# Reshaping a nanobody against FAD synthase

The target is FAD synthase from Savagea, possibly a single domain of it: MKVYGENELDLDGAIVTIGAFDGLHRGHQQLIQKAQQRAELWGVPLVVYTFDPPPKVFFQNKQLLTPLEEKCQFLRNMQVDYTIFARFDEKYAARSAEKFIEELQRLRPMEVWVGDDFKFGKDQRGTAHMLREHFCTHEFEEITCRAGLRISSSRIRELLEKNQQALANDLLNREAVAMIRGK

The starting nanobody, numbered sequentially along its chain: QVQLQESGGGLVQAGGSLKLSCTASGLTSSNSALGWFRQIARKKREFVASISVPNGFTNYLDSVKGRFIISRDDAKNTLYLQMNSLKPEDTAVYYCAAVEFGGSYRDDDPKEYWGQGTQVTVSS

The two are predicted to dock like this:
């Protein structure tokens, strides 16, 4: 797996999936697996576009579920071809939605895969509708756990705060010990 | 509802050219892609070329780059594949394909539509 920062990668075609991927929970894993199936169909690489830190960690001081090194290793084990770790700082958060789209165009995306509530660019002006004006875009619906609740990073943080390790591990589809330390 | 119909296949000598056409009707979304796939006997169907509707980006199988050209005529709802410098290994059934990408509403997978295929045979 090759790792890049924002505006560092140019390709002649790709499947691109975009998200904070904080925790890389079962919902995130399913999204990336679907995108991999599309990349195989088209015979092009898969690019995972993600953020360091995740936007909610930056804006809201939320606890980090997955350290950068662990996130990178997990994506490598999922056989992702390219990962972009965009530095999410004040400068990046101030970028227009149009600048984000210009960056994506450098990958020549055949398909863009995002979560159903994905927002981007300054003041969250960028939407999946805006992506569909520029790229073939699919919004992926999040899955639910056994209790019928949506899998989310916020739910996992709550479970860990309440020492409900077994439930947190189930939503992560792995052991959450390292995430407790990432507080 | 989406209907794809290919034409232009046939027999051609190595080094020759063919132009495939595909009439696409019923596409309701600009969030779509059009393309050509081929199936060589006893092999899996493989990607050949595509064009993305929102941005006009084209992509090609490496072995056909520089020999094949995909294009669209929007007024006629027609997709073309110009095949030049044909080789015997290009012998296959060529399929026109369209993919419509859903929004956030309950559809997790893109919808794929396929033509019936047209035979291209390249003689040595």
């Amino acid at each position: 797996m090759k790792v890049y920062g924002e505006n560092e990668l140019d390709l002649d075609g790709a499947i691109v999936t975009i998200g904070a991927f904080d925790g890389l929970h079962r919902g995130h894993q399913q999204l990336i697996q679907k995108a991999q199936q599309r990349a195989e169909l088209w015979g092009v690489p898969l690019v995972v576009y993600t953020f360091d830190p995740p936007p909610k960690v930056f804006f809201q001081n939320k606890q980090l579920l997955t350290p950068l090194e662990e996130k990178c290793q997990f994506l490598r084990n999922m056989q992702v071809d390219y990962t972009i770790f965009a530095r999410f700082d004040e400068k990046y958060a101030a970028r227009s939605a149009e600048k984000f789209i210009e960056e994506l165009q450098r990958l020549r995306p055949m398909e863009v895969w995002v979560g159903d509530d994905f927002k981007f660019g300054k003041d969250q002006r960028g939407t999946a509708h805006m992506l569909r004006e520029h790229f073939c875009t699919h919004e992926f619906e999040e899955i639910t756990c056994r209790a019928g609740l949506r899998i989310s990073s916020s739910r996992i943080r709550e479970l860990l705060e309440k020492n409900q390790q077994a439930l947190a591990n189930d939503l992560l589809n792995r052991e959450a010990v390292a995430m407790i330390r990432g507080k | 509802q989406v209907q794809l119909q290919e034409s232009g296949g046939g027999l051609v000598q190595a080094g020759g050219s063919l132009k495939l056409s595909c009439t696409a009707s019923g596409l309701t979304s600009s969030n779509s892609a059009l393309g050509w796939f081929r199936q060589i006997a006893r092999k899996k169907r493989e990607f050949v070329a595509s064009i993305s509707v929102p941005n006009g980006f084209t992509n090609y199988l490496d072995s056909v780059k520089g020999r094949f050209i995909i294009s669209r005529d929007d007024a006629k709802n027609t997709l073309y594949l110009q095949m030049n410098s044909l080789k015997p290994e290009d012998t296959a059934v060529y399929y026109c394909a369209a993919v419509e990408f859903g929004g956030s509403y309950r559809d997790d997978d893109p919808k794929e539509y396929w033509g019936q295929g047209t035979q291209v045979t390249v003689s040595s």

All structures and binding changes here were computed with a model, and none was measured.

## 1. Pro54Trp/Ser104Gly

With Pro54Trp/Ser104Gly, recognition of the target was predicted to deteriorate sharply. Pro54, in CDR2, had rested against the target's Phe135 and Cys136, while Ser104 in CDR3 had no lasting contact. The variant could not be placed reliably on the target. Tryptophan may have been too large for proline's spot, and both swaps could have loosened their loops.

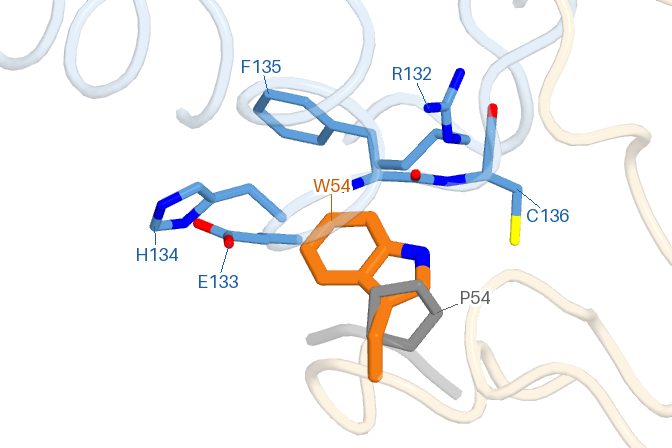
Pro54Trp overlaid on the earlier pose near the target's Phe135 and Cys136, with the old side chain gray, the new one orange and target residues blue. The close-ups each come from a single predicted structure, whose polar contacts are dashed; the text follows the consensus of the predictions, so the two can differ.

## 2. Asn55Ser/Phe57Trp/Gly102Ser

Asn55Ser/Phe57Trp/Gly102Ser: a worse predicted binder. In CDR2, Asn55 had hydrogen-bonded to the backbone of the target's His134, and Phe57 had leaned on the target's Arg108. Gly102 in CDR3 had no regular partner. The shorter serine might not have reached His134, but without a dependable pose the cause remained open.

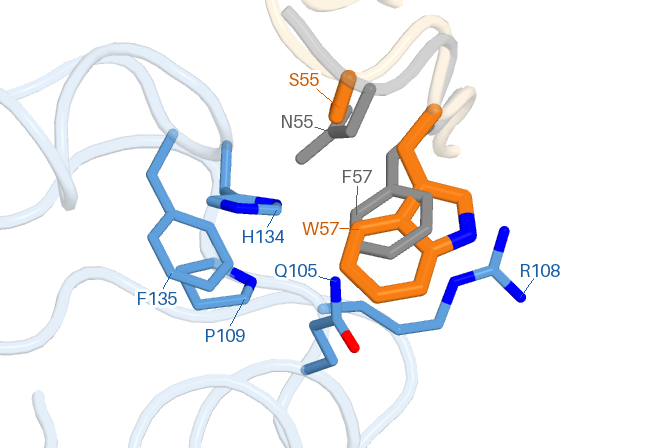
Phe57Trp and Asn55Ser beside the target's Arg108, Pro109, His134 and Phe135.

## 3. Asn31Lys/Ser32Arg/Arg106Asn

Against the target, the Asn31Lys/Ser32Arg/Arg106Asn variant performed far worse in the model than the starting design. Asn31 in CDR1 had touched the target's Arg132 and Cys136 and hydrogen-bonded to the backbone of Thr137. The binder's Ser32 and Arg106 had only grazed the target's Cys136 and Glu141, respectively.

No convincing complex emerged. Two long, positive side chains near Arg132 could have brought both crowding and repulsion.

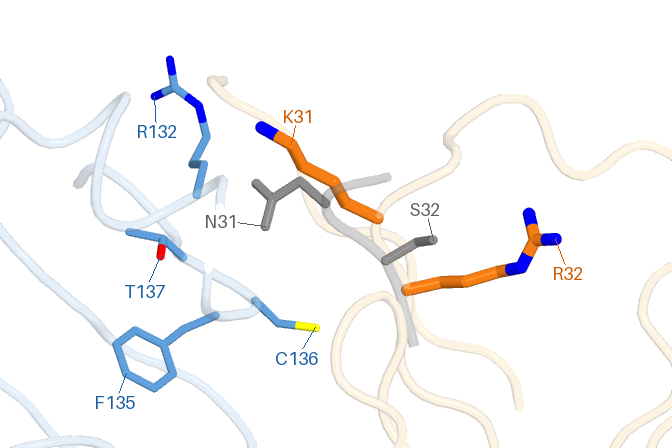
Asn31Lys and Ser32Arg near the target's Arg132, Cys136 and Thr137.

## 4. Ala33Val/Phe57Tyr/Asp109Glu

Following Ala33Val/Phe57Tyr/Asp109Glu, the complex showed improved predicted binding. Ala33 in CDR1 had hardly reached the target's Cys136, whereas valine nestled against Trp42, Met110 and Cys136. Tyr57 kept the contact with the target's Arg108 and added Pro109. In CDR3, Glu109 preserved the salt bridge to the target's Lys34 and also lay against that residue.

Elsewhere, the binder's Val99 gained the target's Arg38, Phe101 gained His138, and Pro110 traded Arg38 for His138. The backbone of the binder's Thr58 lost its hydrogen bond to Arg108. Modestly larger side chains probably filled spare room, though no swap could be credited individually. All three were carried forward.

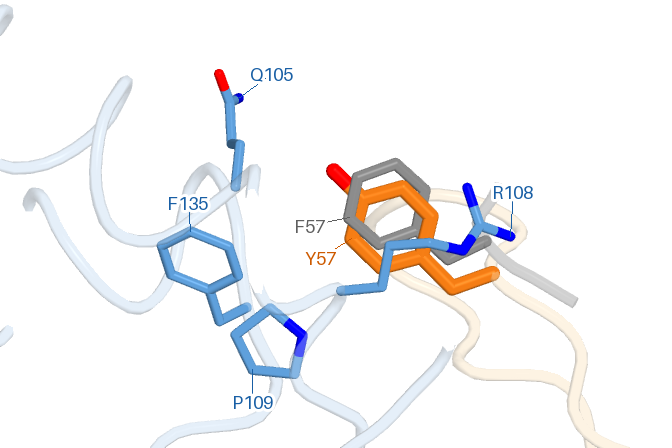
Phe57Tyr alongside the target's Arg108, Pro109 and Phe135.

## 5. Val33Phe/Tyr57Glu/Phe101Arg

Taken as a set, Val33Phe/Tyr57Glu/Phe101Arg appeared to strongly disfavor predicted binding. The model found no trustworthy pose. Phenylalanine may have overfilled the space that suited Val33, and glutamate removed the ring lying on the target's Arg108 and Pro109. Arginine put a charge where Phe101 of CDR3 had covered the target's Glu111, Cys136, Thr137 and His138.

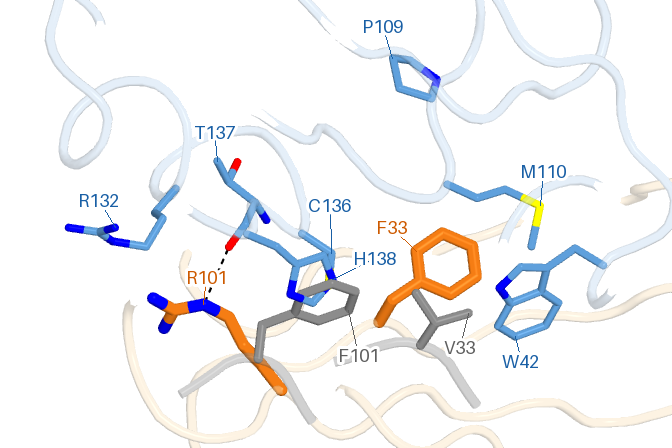
Phe101Arg and Val33Phe among the target's Trp42, Met110, Cys136 and His138.

## 6. Pro110Trp

With Pro110Trp, recognition of the target was predicted to improve. This CDR3 proline had touched the target's strand residues Trp113 and His138. Tryptophan kept both and extended to Lys34 and Arg38 on a helix. Its broad ring likely suited the site because it could meet aromatic neighbors as well as the long carbon stems of lysine and arginine.

The binder's Val33 also picked up the target's Glu111, Phe47 met Gly43, and Ser52 hydrogen-bonded to the backbone of Met110. In exchange, the binder's Asp108 lost its backbone hydrogen bond to His138, and Glu109 no longer lay against Lys34. This became the best design so far.

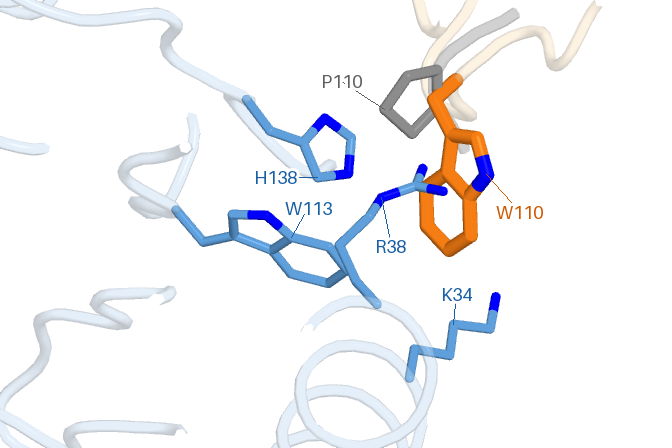
Pro110Trp with the target's Lys34, Arg38, Trp113 and His138.

## 7. Pro54Val/Gly103Thr/Asp108Asn

Pro54Val/Gly103Thr/Asp108Asn: a worse binder, according to the model. Val54 kept proline's partners and added the target's His134. In CDR3, position 103 went from no stable contact to a hydrogen bond between its backbone and the target's Arg132. Asn108 shed a negative charge that had sat near the target's Glu141, and it touched Phe140.

Those changes looked helpful, but the binder's Ser52 lost its hydrogen bond to Met110. The added contacts were a poor guide to the outcome.

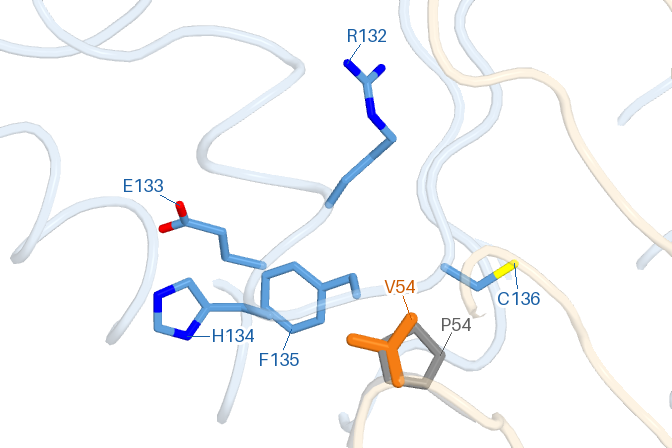
Pro54Val next to the target's His134, Phe135 and Cys136.

## 8. Ser50Ile/Ser52Phe

The Ser50Ile/Ser52Phe variant was predicted to perform far worse against the target than the best design so far. Ser50 had sat against the target's Trp42, and Ser52 had both touched Met110 and bonded to its backbone. No reliable pose was found. Although those partners are hydrophobic, these CDR2 positions may have lacked room for larger groups, and phenylalanine has no hydroxyl to make the bond.

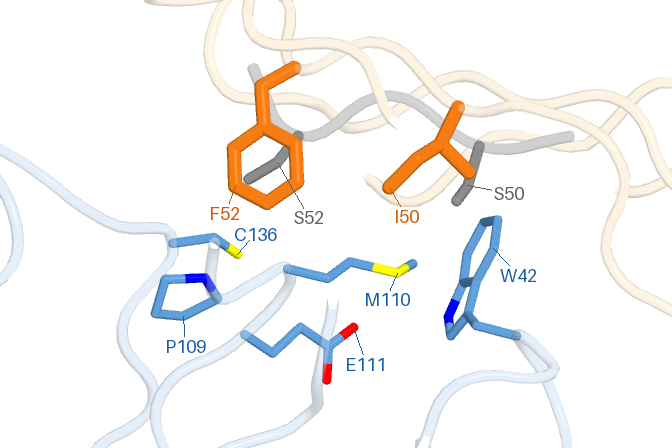
Ser52Phe and Ser50Ile facing the target's Trp42 and Met110.

## 9. Ser50Asp/Asn59Asp

After Ser50Asp/Asn59Asp, the complex showed severely impaired binding in the prediction. Near Ser50's contact with the target's Trp42, Asn59 of CDR2 had hydrogen-bonded to the backbone of Trp42 and Gly43 and touched Val44. The variant's position on the target was uncertain. Aspartate lacks asparagine's hydrogen-donating amide, and burying two negative charges on this largely nonpolar patch would probably be costly.

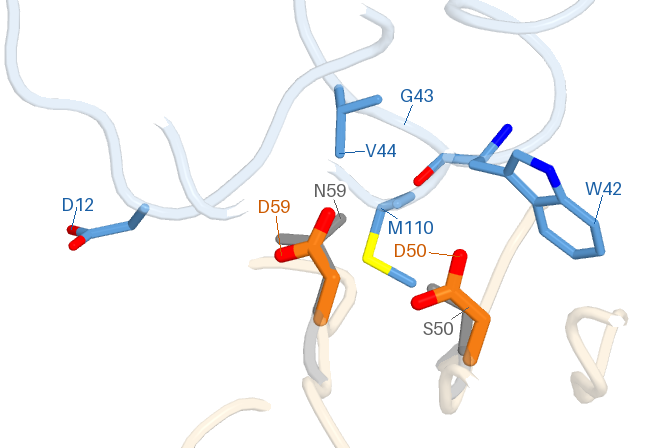
Asn59Asp and Ser50Asp overlaid on the earlier pose, near the target's Trp42, Gly43 and Val44.

## 10. Pro54Val

Taken on its own, Pro54Val appeared to disfavor predicted binding. Valine again added the target's His134 to Phe135 and Cys136, and the binder's Ser52 again lost its bond to Met110. The binder's Val33 also slipped off Met110, and Val99 off Arg38.

This swap could therefore account for the decline in variant 7. Proline's rigid ring may have held CDR2 in a shape that supported other contacts.

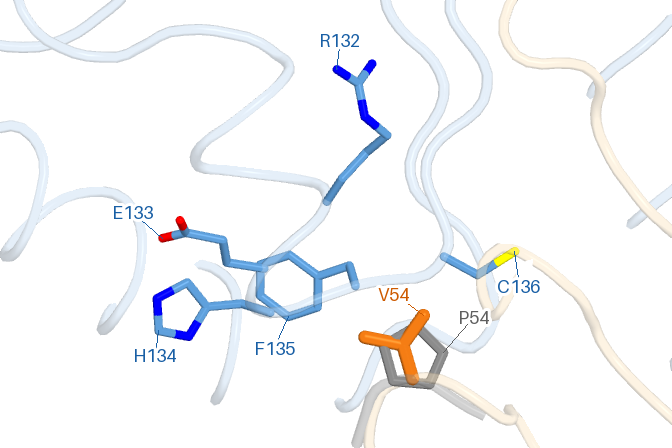
Pro54Val against the target's stretch from Arg132 to Cys136.

## 11. Gly35Arg/Phe101Thr

With Gly35Arg/Phe101Thr, recognition of the target was expected to fall steeply. Gly35 in CDR1 had just brushed the target's Trp42, while Phe101 had covered Glu111, Cys136 and His138. The model could not settle on a pose. Arginine may not have fitted where there had been no side chain, and threonine offered much less nonpolar surface than the ring it replaced.

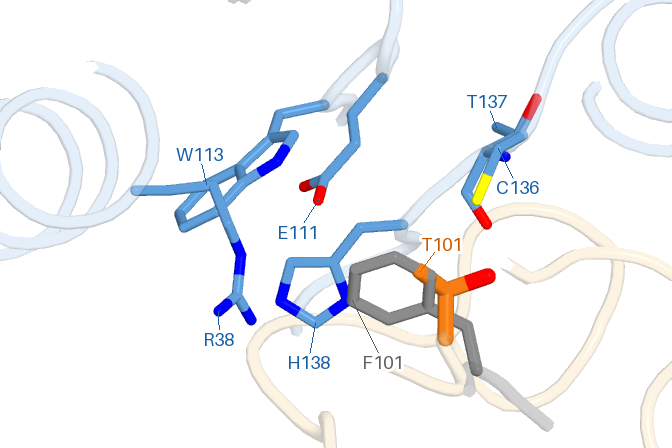
Phe101Thr overlaid on the earlier pose, by the target's Glu111, Cys136 and His138.

## 12. Gly35Gln/Tyr57Arg/Val99Phe

Gly35Gln/Tyr57Arg/Val99Phe: a much worse predicted binder. There was no dependable pose to inspect. Gly35 and CDR3's Val99 had both bordered the target's Trp42, with Val99 also touching Arg38, so enlarging both may have crowded that helix. Arginine at 57 would also have set a positive charge beside the target's Arg108, where tyrosine had rested.

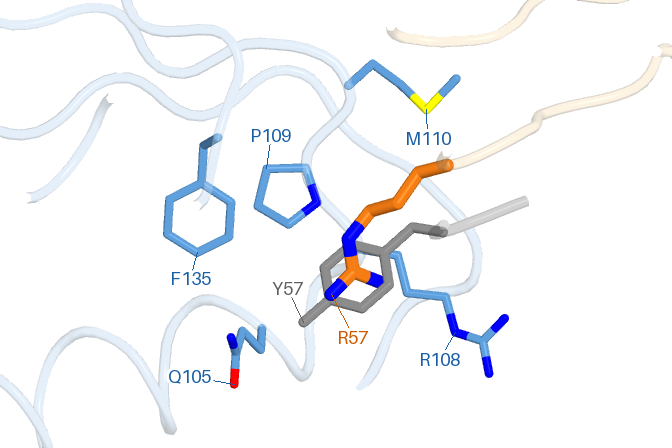
Tyr57Arg near the target's Arg108, Pro109 and Phe135.

## 13. Asn31Lys/Ser52Gly/Asn55Ala

In the model, the Asn31Lys/Ser52Gly/Asn55Ala variant fared far worse than the best design so far. The original side chains had hydrogen-bonded to the target's backbone at Thr137, Met110 and His134, respectively. No credible pose remained. Such bonds depend on precise distances and angles, so removing them together may have cost the binder its alignment.

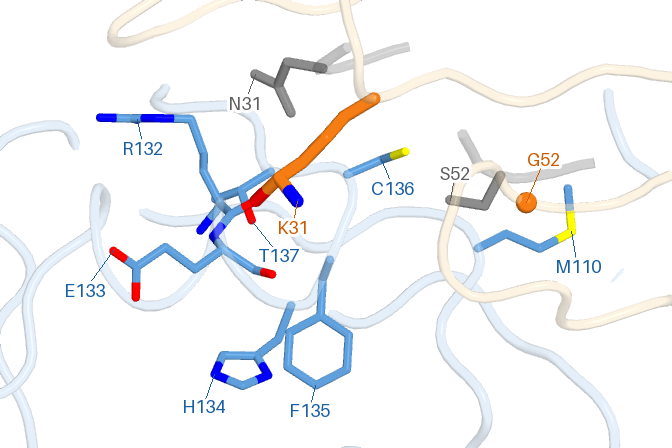
Asn31Lys and Ser52Gly with the target's Met110, Arg132, Cys136 and Thr137.

## 14. Asn59Leu/Glu109Arg

Following Asn59Leu/Glu109Arg, the modelled complex showed impaired binding. Leu59 touched the target's Val44 and Met110 but could not make asparagine's bonds to the backbone of Trp42 and Gly43. Position 109 only skimmed the target's His138 before and after, so its contacts said little about the charge reversal.

The binder's Phe47 also lost Gly43, and Trp110 lost Trp113. Nonpolar contact at 59 was perhaps a poor trade for hydrogen bonds.

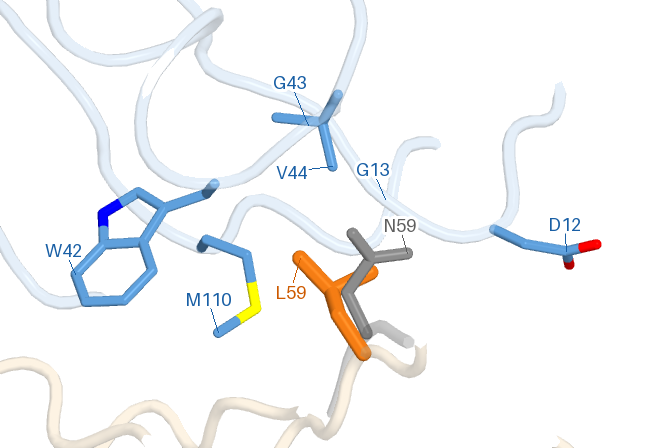
Asn59Leu beside the target's Trp42, Gly43, Val44 and Met110.

## 15. Phe101Leu/Asp108Leu

Taken together, Phe101Leu/Asp108Leu appeared to favor predicted binding. Leu101 retained the target's Glu111, Cys136 and His138 and added Thr137, suggesting that a ring was not essential there. Asp108 had sat close to the like-charged Glu141 of the target, whereas Leu108 tucked against Gln30, Leu31, Lys34, Phe140 and Ile143.

The binder's Glu112 lost its salt bridge to the target's Arg38. Replacing repulsion with hydrophobic packing plausibly outweighed that, although neither swap was tried alone. Both were kept.

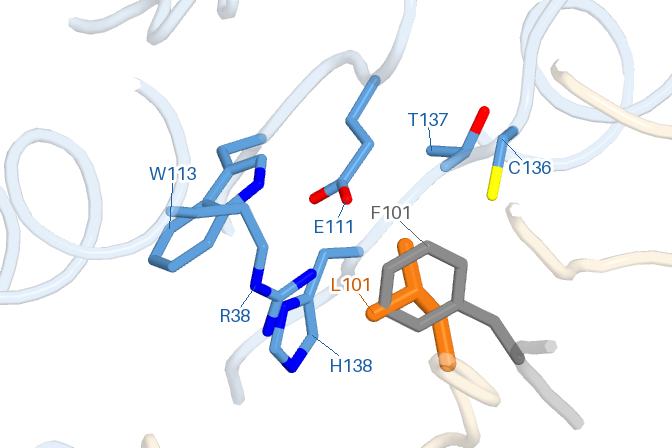
Phe101Leu among the target's Glu111, Cys136, Thr137 and His138.

## The resulting design

The best design overall carried Ala33Val/Phe57Tyr/Phe101Leu/Asp108Leu/Asp109Glu/Pro110Trp. It was predicted to bind far better than the start, with a confidently modelled interface.

Its sequence: QVQLQESGGGLVQAGGSLKLSCTASGLTSSNSVLGWFRQIARKKREFVASISVPNGYTNYLDSVKGRFIISRDDAKNTLYLQMNSLKPEDTAVYYCAAVELGGSYRDLEWKEYWGQGTQVTVSS

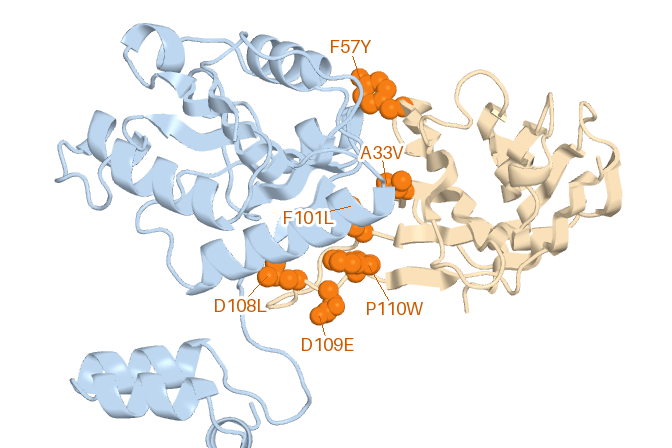
The whole final complex, with the target pale blue, the binder pale orange and side chains that differ from the start as orange spheres.

## What this target wants from a binder

The predictions favor a close fit around the target's Trp42, supplied by the binder's Val33, Ser50 and Val99 and the framework's Phe37 and Phe47. They favor substantial nonpolar side chains in CDR3: leucine at 101 over the target's Cys136 and His138, leucine at 108 by Leu31, Phe140 and Ile143, and tryptophan at 110 between Arg38 and Trp113. Pro110Trp was the only gain shown by a lone swap.

They also favor short polar side chains that bond to the target's backbone, namely Asn31, Ser52, Asn55 and Asn59. Proline suits position 54, tyrosine at 57 covers the target's Arg108 and Pro109, and glutamate at 109 pairs with the target's Lys34.

The predictions argue against replacing Pro54 and, more tentatively because those swaps came in groups, against bulk at 33, 35, 50, 52 and 99, charges at 31, 50, 57, 59 and 101, and giving up hydrogen bonds to the target's backbone.